The target was an HU family DNA-binding protein from Bacteroidaceae.

Target sequence: MAFYKKAYNPKTSVYYPRAITIGSPVNTDQIAEALADRSTVTKTDVKAVLTEMADVMSQYMAQGKSVKLEGLGSFRLGLNTKGVANEEDFDFQTQLQHVKVNFTPETTYPASTGAATRSMVSNNIEWIEFDKTQPDDTGEAVTPPEGNEEENPYG

Starting binder: GKRRRLRALLKAFIKEVIKILTKYVRKVLKENYGVRFDDDDDDDDDDDDEDEYEFSSEETMRIFSQAMELARGELRALTRAFNEAVEEVERQ

The two are predicted to dock like this:
Amino acid sequence: MAFYKKAYNPKTSVYYPRAITIGSPVNTDQIAEALADRSTVTKTDVKAVLTEMADVMSQYMAQGKSVKLEGLGSFRLGLNTKGVANEEDFDFQTQLQHVKVNFTPETTYPASTGAATRSMVSNNIEWIEFDKTQPDDTGEAVTPPEGNEEENPYG
Amino acid sequence: GKRRRLRALLKAFIKEVIKILTKYVRKVLKENYGVRFDDDDDDDDDDDDEDEYEFSSEETMRIFSQAMELARGELRALTRAFNEAVEEVERQ
């Protein structure tokens, strides 16, 4: 399930849907692990790897994740949309024109000066944003009564 | 066990394929699509823009296919080495 939010572009004065990514990027090791789970030694060749890699990357991006290939950069879903001037006219289905692939080249910019500090503080503690509640059901879909389950994994 | 060793070998092979493809995808993007990679090259500070590039699904597949063609010799050599390693494990 991919995710979007309502965004506002002040330069064009329109509201538009913008794709967002959630969680840590999927890296090369995770992709290779997924491909190894799908493959057998007797059926593996380079063309099969490319085909399966595209499918695995597509599946992760469809879950709202970015895919980072070391030495190259990151891939994620992007949206080509038309904007609306009035917030009340915002409607994802009518504004979406195409889904596309956004690529960000790997940067040597030390964005980690602030991000590294926050990552160290919140490594095992996922801070809650206002929209977190919507994807909260991804791992807990069980038919038993929900009131008996403690869902606080916070150590 | 033999099965666990073969799977580890397969994962290592897949990782090397991805690394080789990635090297050539970077080259294709840089040379044929004008993508700028902000790396160690004494890069000036005028590229503080979003640094995002947009591709259609068809373009993305074309980029990876072009990279695969450029990498053909290296990938063939890697595949040959992988097959030899598999045969060695299976004989043990």
């Amino acid at each position: 399930m991919a995710f979007y939010k309502k965004a506002y572009n002040p330069k064009t004065s329109v509201y538009y849907p913008r794709a967002i990514t959630i969680g840590s990027p999927v890296n090369t090791d995770q992709i290779a692990e997924a491909l190894a789970d799908r493959s057998t030694v007797t059926k593996t060749d380079v063309k099969a790897v490319l085909t399966e890699m595209a499918d695995v990357m597509s599946q992760y991006m469809a879950q709202g994740k970015s895919v980072k290939l070391e030495g190259l950069g990151s891939f994620r879903l992007g949206l080509n949309t038309k904007g609306v001037a009035n917030e009340e006219d915002f409607d994802f289905q009518t504004q979406l024109q195409h889904v596309k692939v956004n690529f960000t080249p790997e940067t040597t910019y030390p964005a980690s000066t602030g991000a590294a500090t926050r990552s160290m503080v919140s490594n095992n503690i996922e801070w809650i944003e206002f929209d977190k509640t919507q994807p909260d059901d991804t791992g807990e879909a069980v038919t038993p009564p929900e009131g008996n389950e403690e869902e606080n994994p916070y150590g | 066990g033999k099965r666990r060793r073969l799977r580890a070998l397969l994962k290592a092979f897949i990782k090397e394929v991805i690394k080789i493809l990635t090297k050539y995808v970077r080259k294709v993007l840089k040379e044929n699509y004008g993508v700028r990679f902000d790396d160690d090259d004494d890069d000036d500070d005028d590229d503080d823009d979003e640094d995002e590039y947009e591709f259609s699904s068809e373009e993305t597949m074309r980029i990876f296919s072009q990279a695969m063609e450029l990498a053909r010799g290296e990938l063939r050599a890697l595949t040959r080495a992988f097959n030899e390693a598999v045969e060695e494990v299976e004989r043990q």

All complexes were modeled, and the binding outcomes drawn from them were predictions rather than measurements.

The first design, Val17→Trp + Phe82→Tyr, was predicted to be tolerated. In the binder's first helix, Val17 had touched target Val49, and the larger tryptophan also reached Val46 and Leu50. In its second helix, however, Tyr82 only grazed target Val41, where the phenylalanine had rested. Gains and losses may have canceled, and the starting binder remained the current lead.

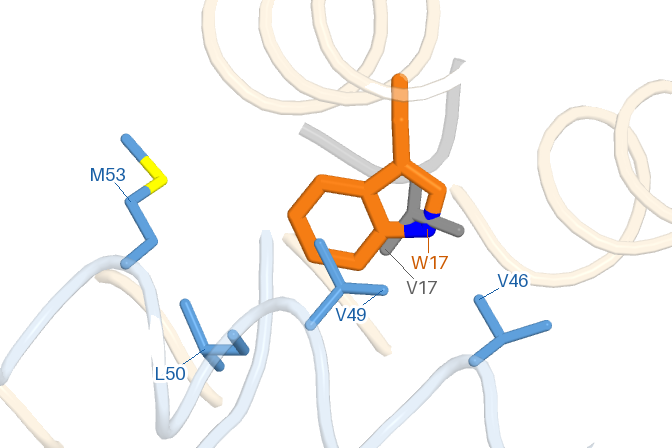
Val17→Trp, with the old side chain in gray, the new one in orange, and target Val46, Val49, Leu50 and Met53 in blue. Only one of the repeated predictions is pictured each time, with dashes for its possible hydrogen bonds; the text counts only contacts that most of the models share.

With Phe64→Leu, computed binding went down sharply. The phenylalanine, on the second helix, had nestled against target Leu50, Leu69 and Phe75. Leucine made no lasting contact, and the binder shifted. Although still hydrophobic, it was probably too small to span this patch.

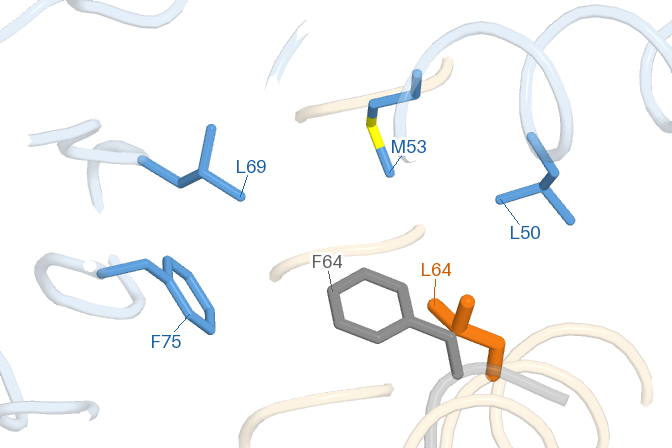
Phe64→Leu beside target Leu50, Met53, Leu69 and Phe75.

Thr22→Ala + Glu54→Ser was predicted to be advantageous and became the current lead. Alanine preserved the first helix's contact with target Leu72. On the binder's strand, serine traded glutamate's salt bridge to target Lys100 for hydrogen bonds to Lys100 and Asn102. A short polar side chain may have suited those neighbors, but either mutation could have supplied the gain.

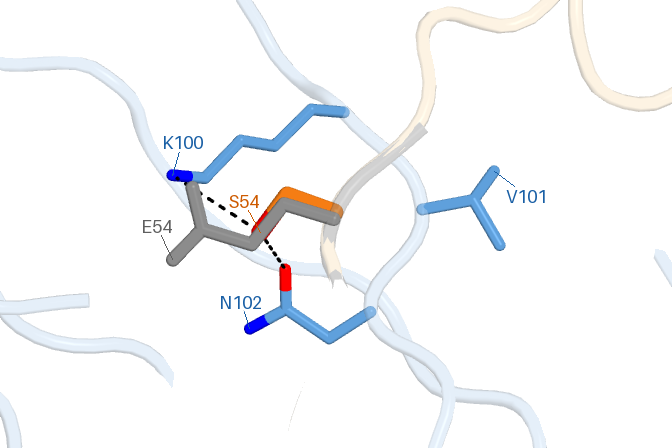
Glu54→Ser with target Lys100, Val101 and Asn102.

Asp38→Pro left computed binding about level and was not kept. Both residues lay against target Thr107, so this binder loop apparently accommodated the more rigid proline. The hydrogen bond from binder Ser54 to target Lys100 disappeared without evident cost.

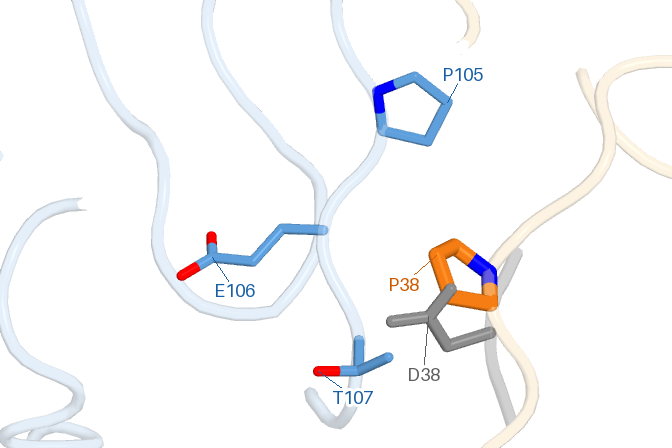
Asp38→Pro near target Pro105, Glu106 and Thr107, with the old binder overlaid on the new pose.

Phe13→Tyr, in the first helix, was predicted to be tolerated, and the current lead stood. Either ring leaned on target Thr44, and the added hydroxyl found no new partner.

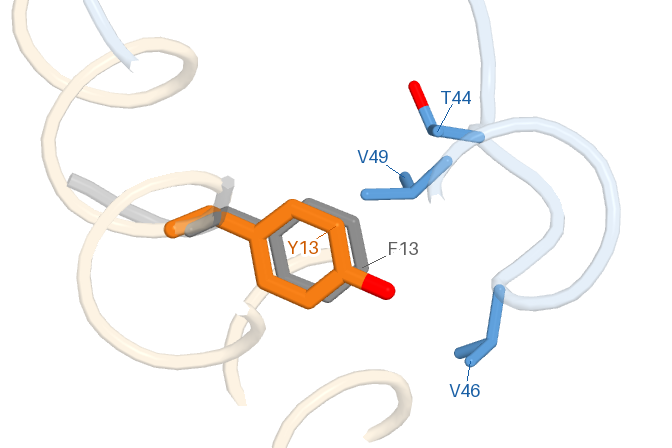
Phe13→Tyr alongside target Thr44, Val46 and Val49.

A helical turn away, Leu10→Tyr made little difference to computed binding and was set aside. Tyrosine kept leucine's contacts with target Ala36 and Ser39 but exchanged Thr40 and Thr44 for Val41. This target loop seemed to have room for a larger side chain without rewarding it.

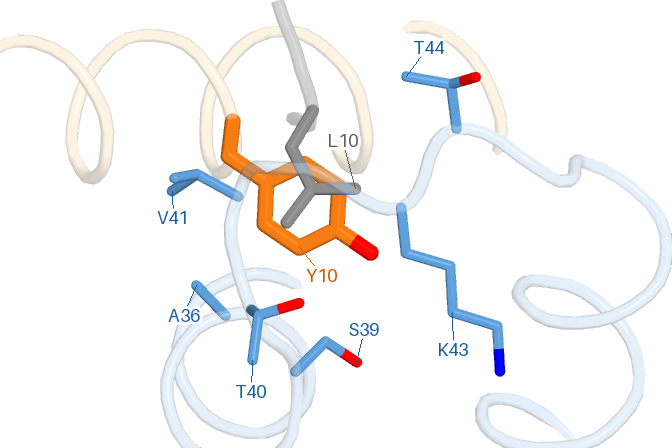
Leu10→Tyr among target Ala36, Ser39, Thr40, Val41 and Thr44.

The charge reversal Glu52→Arg was predicted to be tolerated, though it was not adopted. From a binder loop, glutamate had formed a salt bridge with target Arg76 and touched Asn102, whereas arginine settled on neither. Binder Asp51 picked up a hydrogen bond to Asn102, which may have compensated, or the bridge may simply have contributed little.

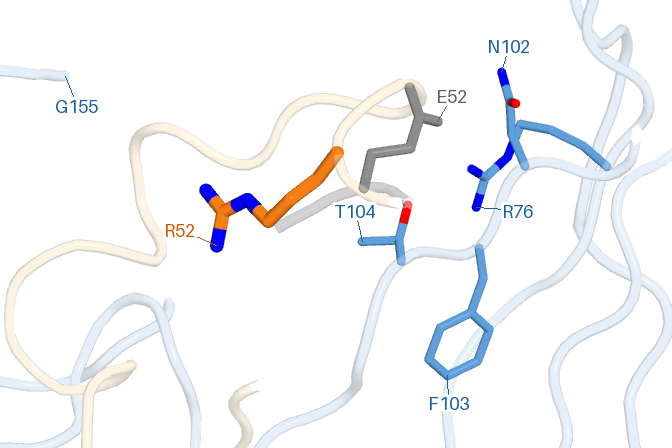
Glu52→Arg with target Arg76, Asn102, Phe103 and Thr104.

Computed binding held steady with Ile14→Phe, so the current lead kept its isoleucine. Both side chains reached from the first helix to target Ala32, Leu35, Ala36 and Val49, suggesting that this nonpolar surface accepted either hydrophobic shape.

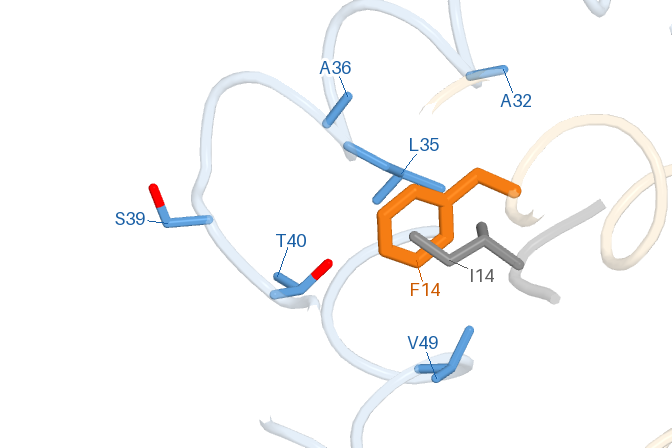
Ile14→Phe facing target Ala32, Leu35, Ala36 and Val49.

Lys11→Glu + Tyr53→Glu was predicted to be severely damaging. In the first helix, Lys11 had formed salt bridges with target Asp29 and Glu33, and its replacement put a negative charge beside Glu33. On the strand, Tyr53 had made a backbone hydrogen bond with target Phe103 and rested against Pro105, but glutamate only brushed that stretch. The binder also shifted. Charge repulsion and weaker strand pairing were both plausible causes, which this design could not separate.

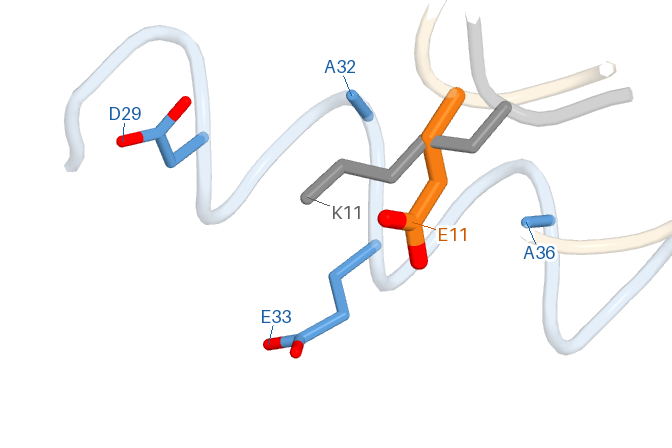
Lys11→Glu near target Asp29, Ala32, Glu33 and Ala36.

With Lys11→Leu + Met68→Glu, computed binding scarcely moved, and neither mutation was retained. Leucine gave up the salt bridges but still lay against target Ala32 and Glu33. On the second helix, Glu68 kept methionine's contact with target Leu50 while losing Val46 and Lys47. Binder Phe13 gained a contact with target Asp45, but the contacts did not fully explain why the losses cost so little.

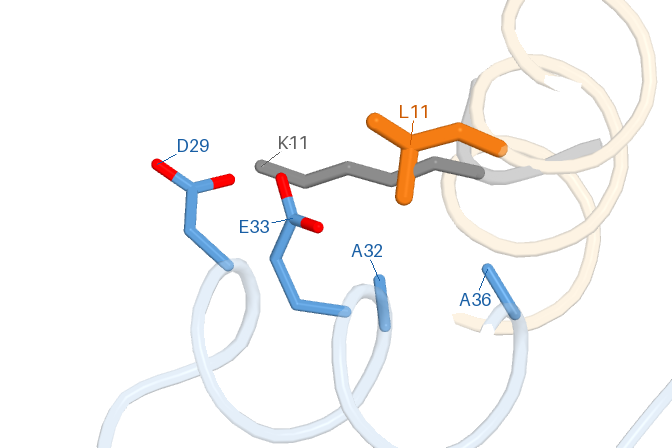
Lys11→Leu beside target Asp29, Ala32, Glu33 and Ala36.

Tyr53→Glu on its own sent computed binding down steeply. The backbone hydrogen bond to target Phe103 and the contact with Pro105 vanished, and the binder adopted a different pose. Glutamate can make the same backbone bond in principle, so the tyrosine ring, lying against proline, had probably helped hold the strand in place. This mutation was enough to cause a large drop without Lys11→Glu.

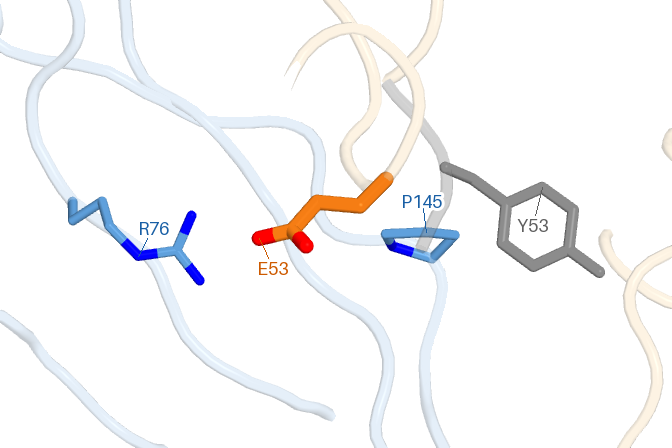
Tyr53→Glu with target Arg76 and Pro145, the old binder superimposed on the new pose.

Computed binding went up with Asn83→Arg. The asparagine, on the second helix, had no consistent partner, while arginine hydrogen-bonded to the backbone of target Val41 and Thr44. Its length and hydrogen-bond donors likely let it reach carbonyl groups in that loop. Arg83 joined Ala22 and Ser54 in the current lead.

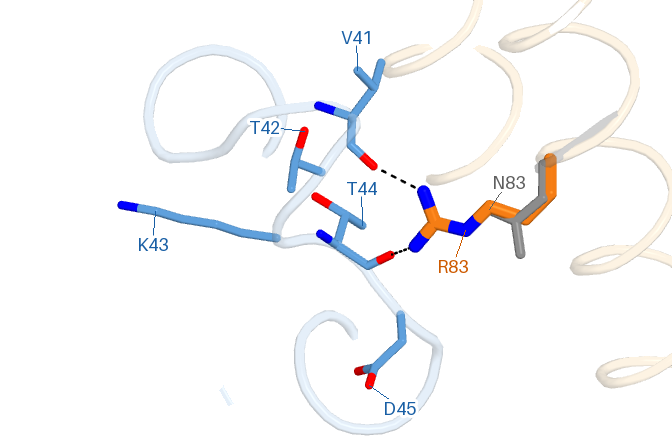
Asn83→Arg beside the target stretch from Val41 to Asp45.

Asp39→Gly was predicted to be tolerated but was not carried forward. The aspartate, in a binder loop, had only skimmed target Thr108, so there was presumably little to lose when glycine made no stable contact.

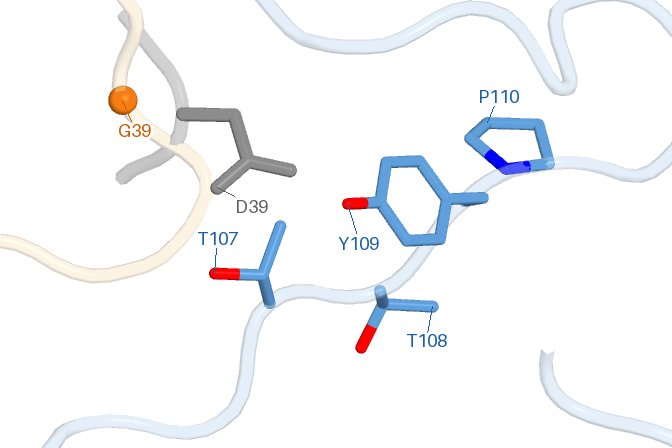
Asp39→Gly near target Thr107, Thr108, Tyr109 and Pro110.

Arg7→Leu + Ile14→Thr, both in the first helix, was predicted to be damaging. Leucine lost arginine's salt bridges to target Glu33 and Asp37, along with its contact with Ala36. Threonine, smaller and more polar than isoleucine, still touched target Ala32 and Leu35 but no longer Ala36 or Val49. Lost charge pairing, thinner hydrophobic coverage or both could have been responsible.

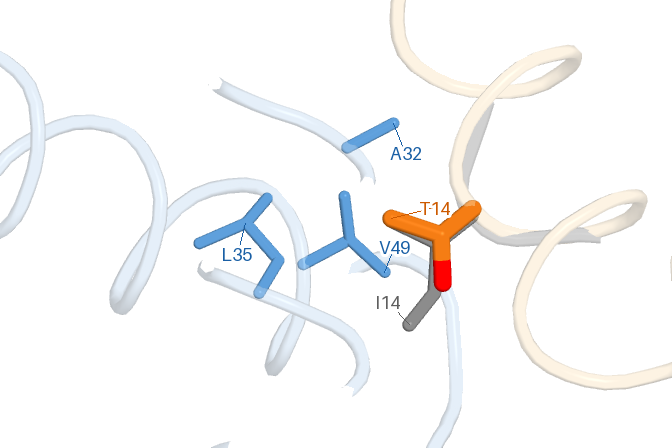
Ile14→Thr with target Ala32, Leu35 and Val49, the old binder overlaid on the new pose.

With Leu6→Met + Asp46→Gln, computed binding went down. In the first helix, methionine settled against target Val41, which leucine had hardly reached. At binder loop position 46, neither side chain engaged the target consistently. These contacts did not account for the decline.

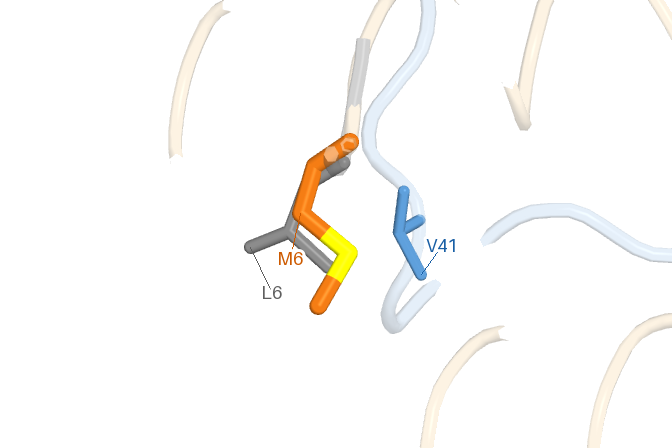
Leu6→Met next to target Val41.

Ala22→Ile + Phe82→Tyr was predicted to be strongly damaging. Alanine had touched only target Leu72, while isoleucine also met Leu69 and Gly71. Tyr82 lay against target Thr44 instead of Val41, and binder Leu10 lost its contacts with target Thr40 and Val41. Since Phe82→Tyr had been tolerated alongside Val17→Trp, crowding by isoleucine was a reasonable suspect. That earlier design had a different background, however, and neither mutation was tested alone.

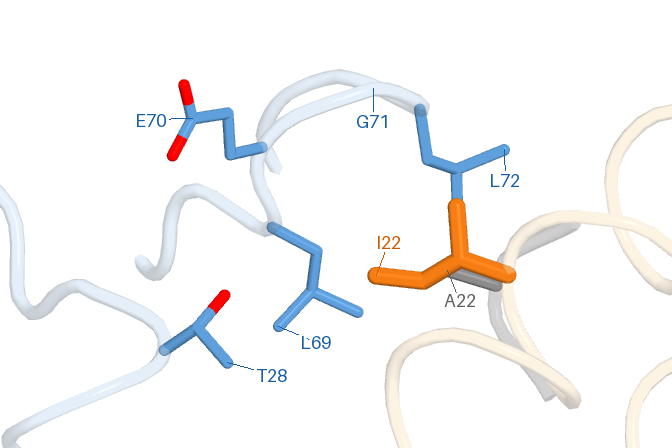
Ala22→Ile among target Thr28, Leu69, Gly71 and Leu72, with the old binder superimposed on the new pose.

The best design overall carried Thr22→Ala + Glu54→Ser + Asn83→Arg, and its predicted binding was far better than the starting binder's.

Final binder: GKRRRLRALLKAFIKEVIKILAKYVRKVLKENYGVRFDDDDDDDDDDDDEDEYSFSSEETMRIFSQAMELARGELRALTRAFREAVEEVERQ

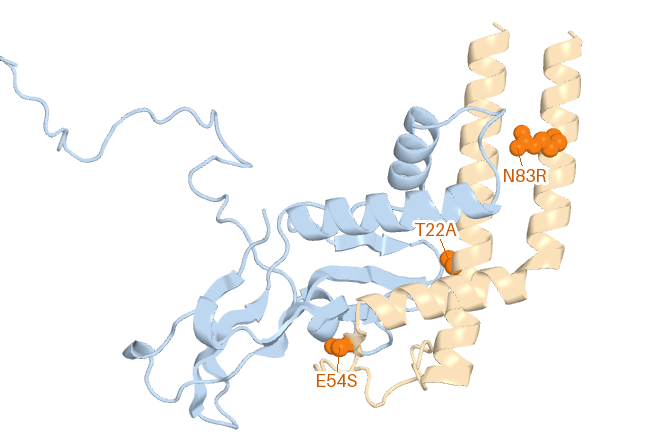
The whole final complex, with the target in pale blue, the binder in pale orange, and the side chains changed by Thr22→Ala + Glu54→Ser + Asn83→Arg as orange spheres.

The predictions most clearly favored keeping two aromatic residues on the binder: Phe64, against target Leu50, Leu69 and Phe75, and Tyr53, against target Pro105. Binder Tyr53 and Phe55 also paired backbone to backbone with the target strand at Phe103 and Val101. The first helix supplied a hydrophobic face through Leu10, Ile14, Val17 and Ile18, where larger aromatics at 10 and 14 were accepted but brought no gain.

Around that core, the models favored arginine at binder position 83 to reach the backbone of the target's Val41 loop, and small residues at 22 and 54, alanine and serine, as a pair. Binder Arg7, Lys11 and Lys15 complemented the acidic target helix bearing Asp29, Glu33 and Asp37, although the salt bridges from Lys11, like the one from binder Glu52, appeared dispensable.

The clearest changes to avoid were shrinking binder Phe64 to leucine and replacing Tyr53 with glutamate. On the less certain evidence of paired mutations, the predictions also favored keeping a positive charge at 7, a sizable hydrophobic side chain at 14, a small one at 22 and phenylalanine at 82.